A minibinder against a TerB family tellurite resistance protein

The surface covered by this 90-residue minibinder consisted of helices and adjoining loops, where exposed aromatic side chains lay among charged ones. It belonged to a TerB family tellurite resistance protein from Flavobacteriia, or possibly one domain of that protein. All structures and binding changes described here were predicted by computation, and none was observed experimentally.

Target sequence: MKDYKTNWTKDEFKAYLLIYCANADFDESKEEKTFIKSHTTIENFDDIQREFDEDSDFTSIQKIQWSLNNHGYTESETEVLLQDIKDLFVSDHHYTLLERNIYTVLKRLFKS

Starting binder: DLIELAEKAHDKAVEILEKEDPNIETYAELFFNYFLEEVYEEEGLEEIEFAFRYKAKNGNKFLVYIEASEDGSFLEDDENGGYAVRIEER

A model of the two together, with the target as the first chain:
Amino acid sequence: MKDYKTNWTKDEFKAYLLIYCANADFDESKEEKTFIKSHTTIENFDDIQREFDEDSDFTSIQKIQWSLNNHGYTESETEVLLQDIKDLFVSDHHYTLLERNIYTVLKRLFKS
Amino acid sequence: DLIELAEKAHDKAVEILEKEDPNIETYAELFFNYFLEEVYEEEGLEEIEFAFRYKAKNGNKFLVYIEASEDGSFLEDDENGGYAVRIEER
């Protein structure tokens, strides 16, 4: 049973995804937080942050998988998401293993 | 689903550790054994790699990595079930 459905808009999902990536090694930088806020247009950022803070990583990964599928992301839309993730890590000058998780999930989603 | 199997193993390990002070060696032993049990019982698992964070109630932080074995060794009587599990304390 998959109980990881979300009611996010695409912008809310993007914020959650970027927060997840920025916290991959328990160490979100000020630059990463600024990047996320500037790349989303949501008014409820603190609510999304709180939801992430309460989720386990298993919950987070599964919510991300469900949301990618539910929103019907194409390969081109996925490439835009990946670019935002890459820009996030370049702004922090760190590269974390959990960015790898997102690439793995996306690869699985688009495997045909 | 490998992520769901890892979650089951994690939950079992944490259930025991709620009665004790968790440390990397105790968590690693419990998670590894439970994860191997779940993988052994499941067929048709997709190859994926992922990692997750575990922040224990006592403040200990672990990064848990699940990496696919390139030789597919879990089909060859490997206790890993074809996956390498690596845990780092943060």

At the start, Ile3, Ala6, Glu7 and His10 of the binder's first helix gathered around target Phe58. From the first strand, binder Arg53 formed a salt bridge with target Asp57, while binder Lys61, Leu63 and Arg90 rested against target Phe26. Each candidate was made from the running best and compared with it.

1. I48W was predicted to boost binding and became the running best. Ile48, in the binder's first strand, had lain against target Thr104, yet the tryptophan found no lasting partner. Instead the binder shifted. Its first helix let go of target Phe58, Asn23 and Thr26 of its second helix took over there, and its Tyr27 hydrogen-bonded to target Tyr20. The gain probably came from this new arrangement.

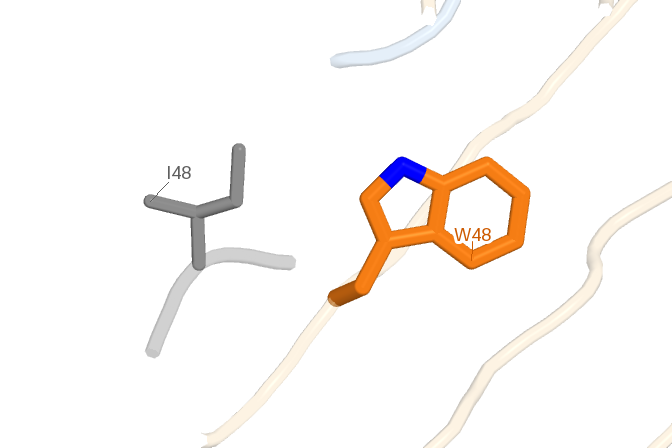
I48W, with the old binder superimposed on the new pose and no target residue near enough to draw; close-ups show old side chains in gray, new ones in orange and target residues in blue. Here and below, any dashes link polar atoms that lie close in one sampled model; only those that persist from model to model count as bonds in the text.

2. Y34L and R53K together gave a predicted boost in binding, and both were kept. In the binder's second helix, Leu34 met target Thr104 and Val105, where the tyrosine had met Val105, Arg108 and Leu109. Lys53 preserved the arginine's salt bridge to target Asp57 and its hydrogen bond to the Asn23 backbone, while adding a bond to the Tyr20 backbone and contact with Ile102. A compact ammonium group may suit those backbone carbonyls better than a broad guanidinium, although the edits were not separated.

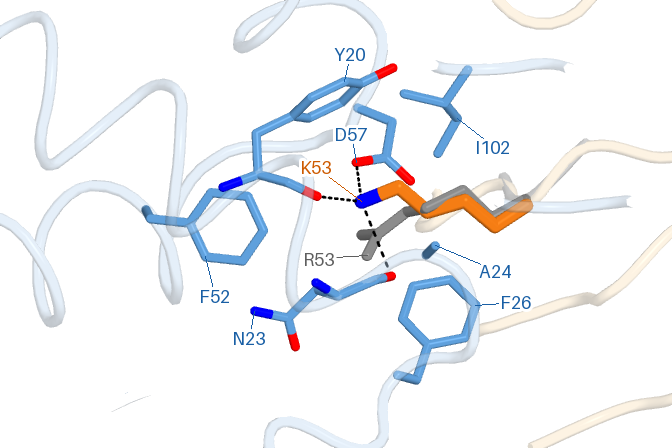
R53K among target Tyr20, Asn23, Ala24, Phe26, Asp57 and Ile102.

3. With F62H, predicted binding diminished sharply, and the edit was dropped. Phe62, in the binder's second strand, had only grazed target Phe26, and the histidine variant could not be placed reliably on the target. So marginal a contact does not explain the loss; perhaps the phenylalanine supported the binder's own fold.

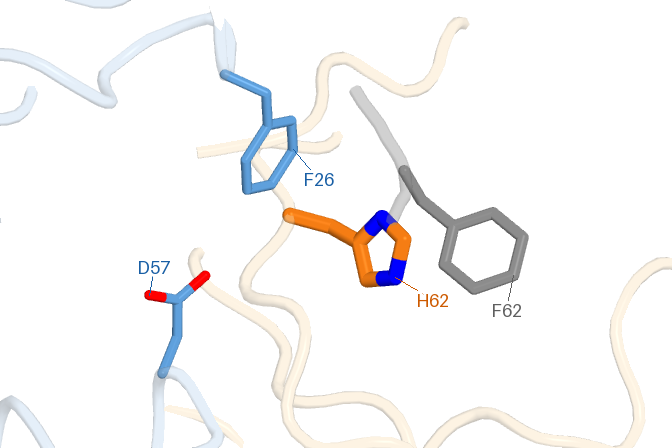
F62H overlaid on the earlier design's pose, near target Phe26 and Asp57.

4. K57P left predicted binding essentially unchanged and was not adopted. In this binder loop, proline settled against target Ser56, which the lysine had only brushed, and binder Leu34 picked up target Asn101. These extra contacts apparently counted for little.

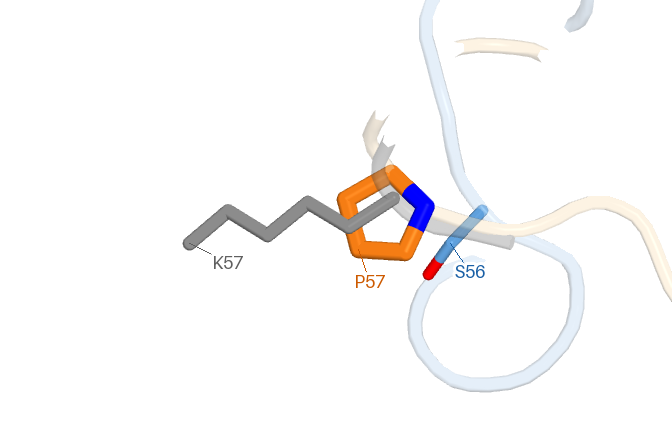
K57P beside target Ser56.

5. The combination of A6L, N23H, F31L and K57P was predicted to boost binding, making it the running best. Binder position 6 stayed clear of the target, His23 lay on target Phe58 as the asparagine had, and Pro57 again met target Ser56. In the second helix, Leu31 kept target Val105 but gave up the phenylalanine's contacts with Asn101 and Ile102. Meanwhile binder Tyr27 reached target Phe58, and Leu34 reached Arg108 and Leu109. The helix may have seated better, but no single edit can take the credit.

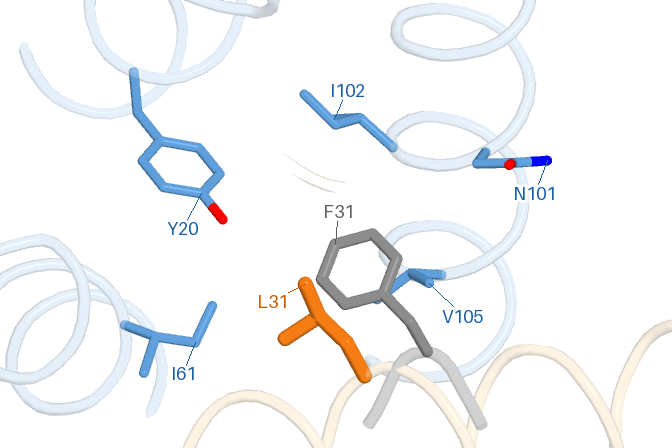
F31L with target Tyr20, Ile61, Asn101, Ile102 and Val105.

6. E18L with E38D was predicted to diminish binding greatly, and the pair was discarded. No dependable pose emerged. Glu18, in the binder's first helix, had had no regular target partner, whereas Glu38 in the second had formed salt bridges with target Lys107 and Lys111 and touched Thr104 and Arg108. Aspartate keeps the charge but is a methylene shorter, so lost reach is a plausible cause.

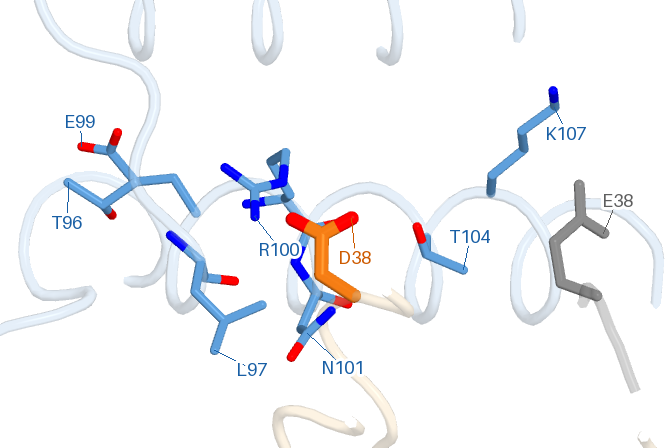
E38D overlaid on the earlier design's pose, with target Arg100, Asn101, Thr104 and Lys107 among the residues drawn.

7. F50V and K61R diminished predicted binding and were not kept. On the binder's first strand, the small valine hardly reached target Asn101, against which the phenylalanine had rested. Arg61 still lay on target Phe26. Elsewhere, binder Lys53 lost its hydrogen bonds to the backbone of target Tyr20 and Asn23, and binder Tyr54 left target Phe58, suggesting that the strand as a whole had loosened.

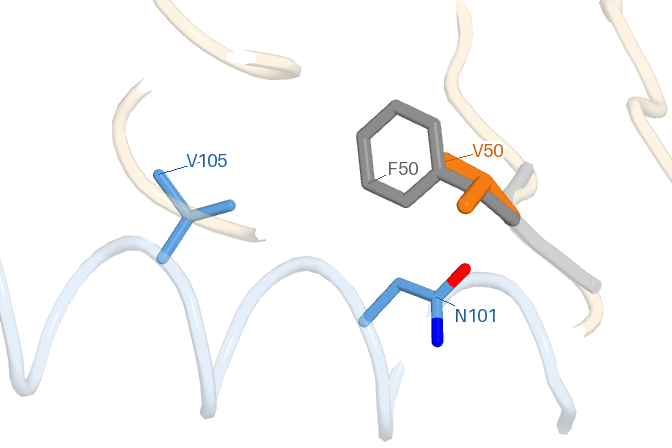
F50V near target Asn101 and Val105.

8. For E49D, F50Y, F52M and K61M, the prediction was greatly diminished binding, so the running best stood. The shorter binder Asp49 only skimmed target Leu97, where the glutamate had made firm contact. Binder Tyr50, Met52 and Met61 roughly reproduced their predecessors' contacts with target Asn101, Leu98 and Phe26, respectively. Binder Lys53, however, lost its hold on target Tyr20 and its packing against Asn23. Which edit disturbed it could not be told.

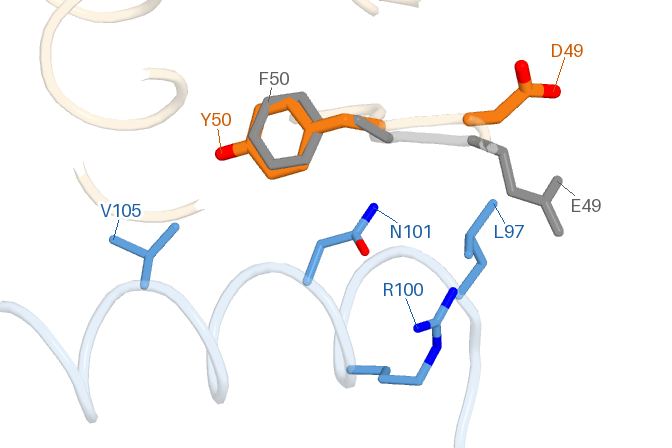
E49D and F50Y facing target Leu97, Arg100, Asn101 and Val105.

9. L31V plus P57A brought a large predicted drop in binding and was set aside. The model found no trustworthy placement for this candidate. Binder Leu31 had touched target Val105, and Pro57 had touched target Ser56. Valine is shorter than leucine and less comfortable in a helix, and since lysine and proline had performed alike at position 57, L31V seemed the likelier cause.

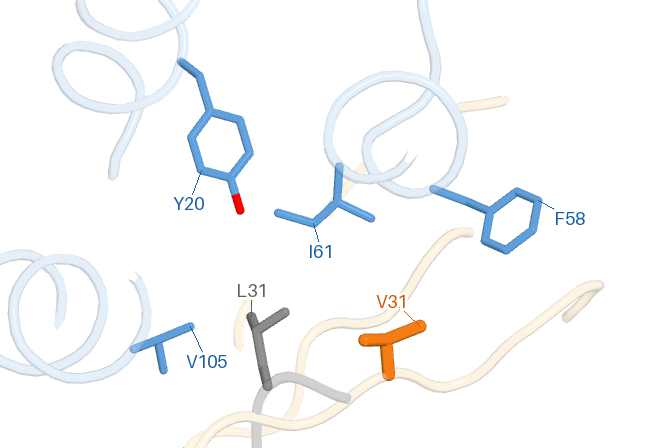
L31V overlaid on the earlier design's pose, with target Tyr20, Phe58, Ile61 and Val105.

10. K61F was predicted to diminish binding and was not carried forward. The binder's lysine had lain against the ring of target Phe26, but the phenylalanine made no persistent target contact. Binder Lys53 again lost its hydrogen bond to the target Tyr20 backbone, while Leu31 gained target Ile102. A flexible chain appeared to follow Phe26 better than a rigid ring, although arginine and methionine had shown that keeping this contact did not ensure a good result.

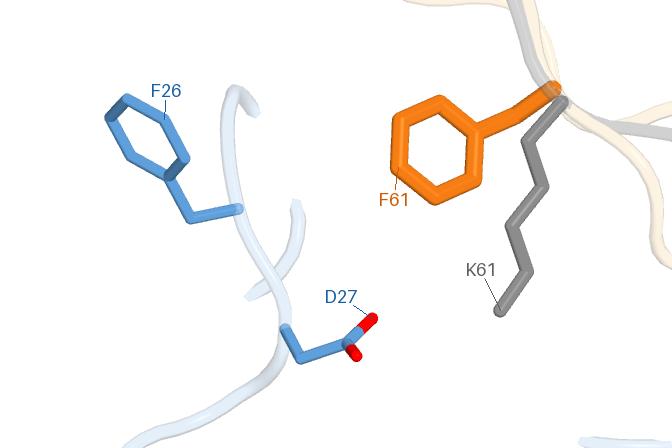
K61F near target Phe26 and Asp27.

11. E18L and W48I boosted predicted binding, and this candidate became the running best. Neither binder position engaged the target consistently before or after. Binder Phe35 even lost target Thr104, Glu37 lost its salt bridge to Arg108, and Glu38 stopped packing against Lys107, so the contacts do not account for the gain. The shifted pose evidently no longer needed Trp48, and the tolerance of Leu18 pointed to E38D as the trouble in candidate 6.

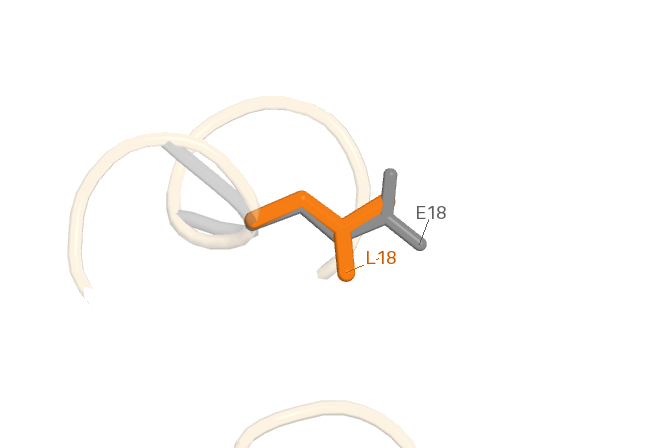
E18L, with no target residue close enough to be drawn.

12. L31F with R53K reversed, that is, L31F and K53R, was predicted to diminish binding, and neither edit was retained. Binder Phe31 kept target Val105 and added Ile61, which binder Leu30 lost. Arg53 held the salt bridge to target Asp57 and the hydrogen bond to the Asn23 backbone, but lacked the lysine's bond to the Tyr20 backbone. Binder Tyr54 also came off target Phe58. This agreed with a preference for lysine at position 53, though again it had not been changed alone.

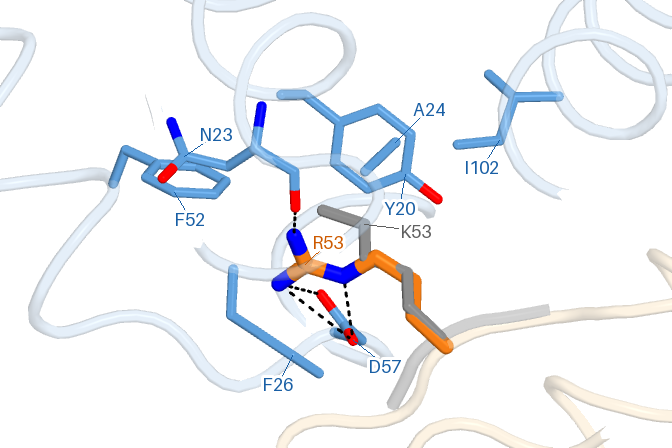
K53R among target Tyr20, Asn23, Ala24, Phe26, Asp57 and Ile102.

13. Predicted binding diminished steeply with E38L and Y54L, and both were dropped. Binder Leu38 still touched target Thr104 but, being uncharged, could not keep the glutamate's salt bridge to Arg108. On the first strand, Tyr54 had spanned target Asp57 and Phe58, whereas leucine merely brushed Phe26 and Asp57. Binder Tyr27 also lost its hydrogen bond to target Tyr20. Either the missing charge or the missing ring could have been responsible.

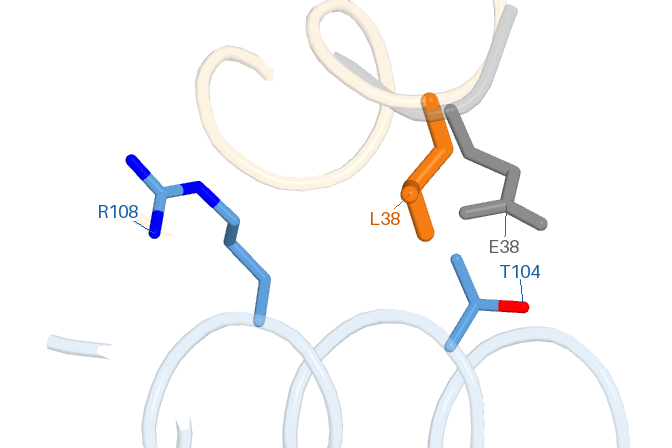
E38L beside target Thr104 and Arg108.

14. F35E and F50P were predicted to diminish binding severely and went no further. The candidate had no convincing pose. Binder Phe35, in the second helix, had been at the fringe of target Asn101, Thr104 and Val105, and Phe50 had rested on Asn101. A charge in place of a possibly buried ring could have unsettled the binder, as could proline, which removes a backbone hydrogen-bond donor from the strand.

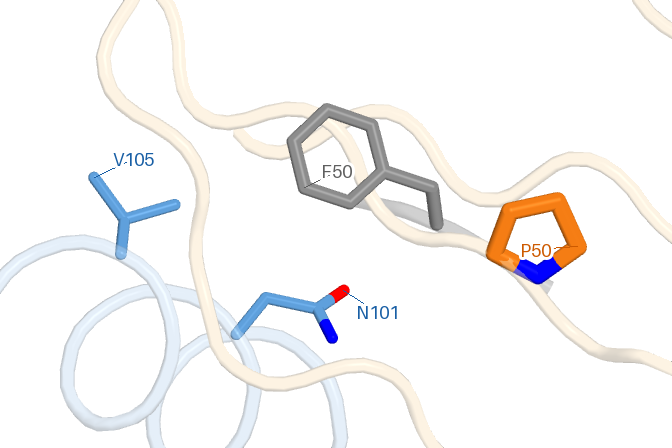
F50P overlaid on the earlier design's pose, near target Asn101 and Val105.

15. Combining L30S, Y54M, A56H and Y65L greatly diminished predicted binding, leaving the running best in place. Binder Ser30 lost the leucine's contact with target Ile61, Met54 did not reach Phe58, and Leu65 gave up the tyrosine's contact with Leu98. His56, like the alanine, only skirted target Ser56. Binder Lys53 lost its bond to the target Tyr20 backbone as well. The thinning of hydrophobic contact across the interface probably added up.

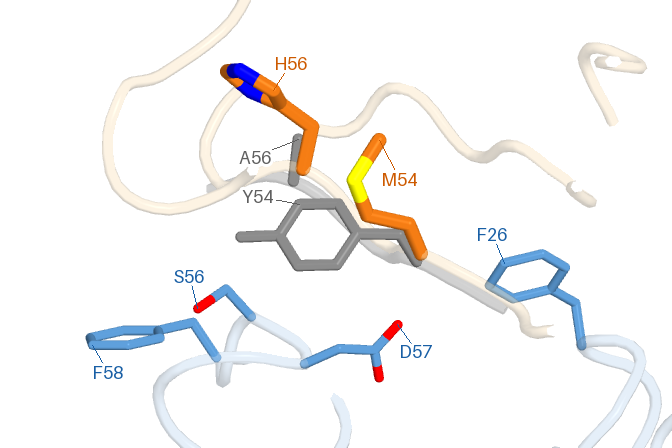
Y54M and A56H with target Phe26, Ser56, Asp57 and Phe58.

16. F52D was predicted to diminish binding markedly and was discarded. At this first-strand position of the binder, both side chains made only glancing contact with target Leu98. Yet neighboring Lys53 lost its hydrogen bonds to the backbone of target Tyr20 and Asn23, and contacts along the binder's second helix rearranged. The phenylalanine may have helped hold the strand in position, a job poorly suited to a small charged residue.

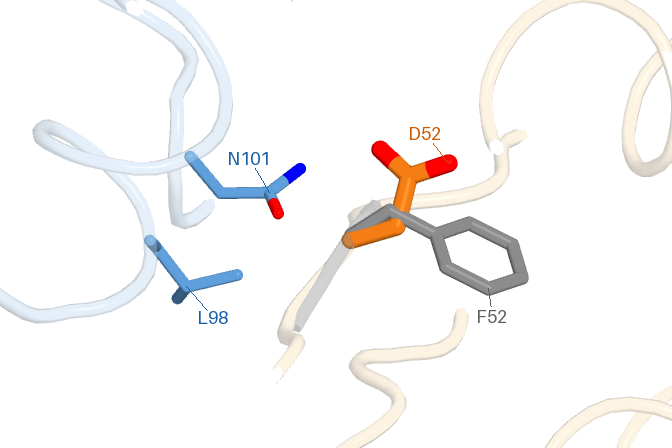
F52D near target Leu98 and Asn101.

17. E41D with F50M made no appreciable difference to predicted binding, and the pair was not adopted. Binder Asp41, in the second helix, lost the glutamate's salt bridge to target Arg108, and Met50 only lightly touched target Leu97 and Asn101. Unless the edits offset each other, that salt bridge was dispensable and methionine was an adequate substitute for the ring.

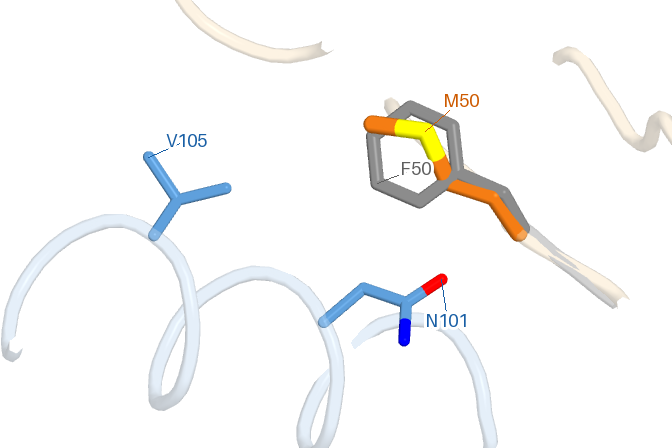
F50M near target Asn101 and Val105.

The overall best was candidate 11, which was predicted to bind far better than the starting design and had a confidently modelled interface. It carried A6L, E18L, N23H, F31L, Y34L, R53K and K57P, with position 48 back at isoleucine.

Final binder: DLIELLEKAHDKAVEILLKEDPHIETYAELLFNLFLEEVYEEEGLEEIEFAFKYKAPNGNKFLVYIEASEDGSFLEDDENGGYAVRIEER

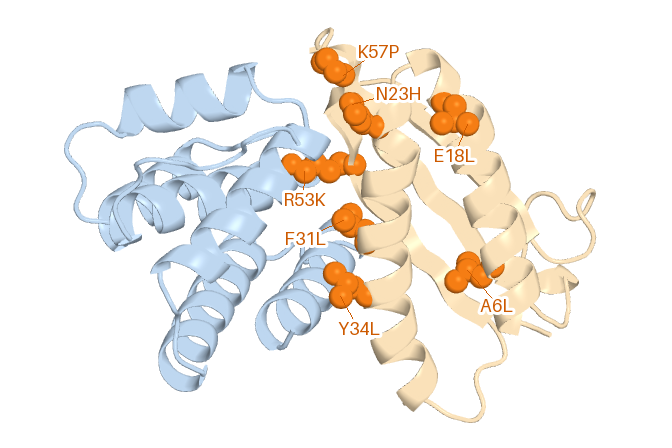
The final complex, with the target in pale blue, the binder in pale orange and side chains that differ from the start as orange spheres.

The predictions favored a binder that presented its second helix and first strand to this target. On the strand, they favored lysine at position 53, pairing with target Asp57 and hydrogen-bonding to the backbone of Tyr20 and Asn23. Every candidate seen to lose the Tyr20 backbone bond had weaker predicted binding. Beside it, aromatic Tyr54 covered target Phe58, and Lys55 bonded to the target backbone, although that lysine was never varied. On the second strand, flexible Lys61 and Leu63 lay against target Phe26, and Tyr65 against Leu98.

Along the helix, the favored design placed His23, Thr26 and Tyr27 around target Phe58, and leucines at 30, 31 and 34 against target Ile61, Val105 and Leu109. It kept a full-length glutamate at 38 facing the basic patch around target Arg108.

The predictions argued most directly against polar replacements for binder Phe52 and Phe62, despite their scant target contact, and against phenylalanine at 61. Less certainly, because these edits came in groups, they disfavored shortening or neutralizing Glu38, removing the ring at 54, shrinking Leu30 or Leu31, and putting valine or proline at 50.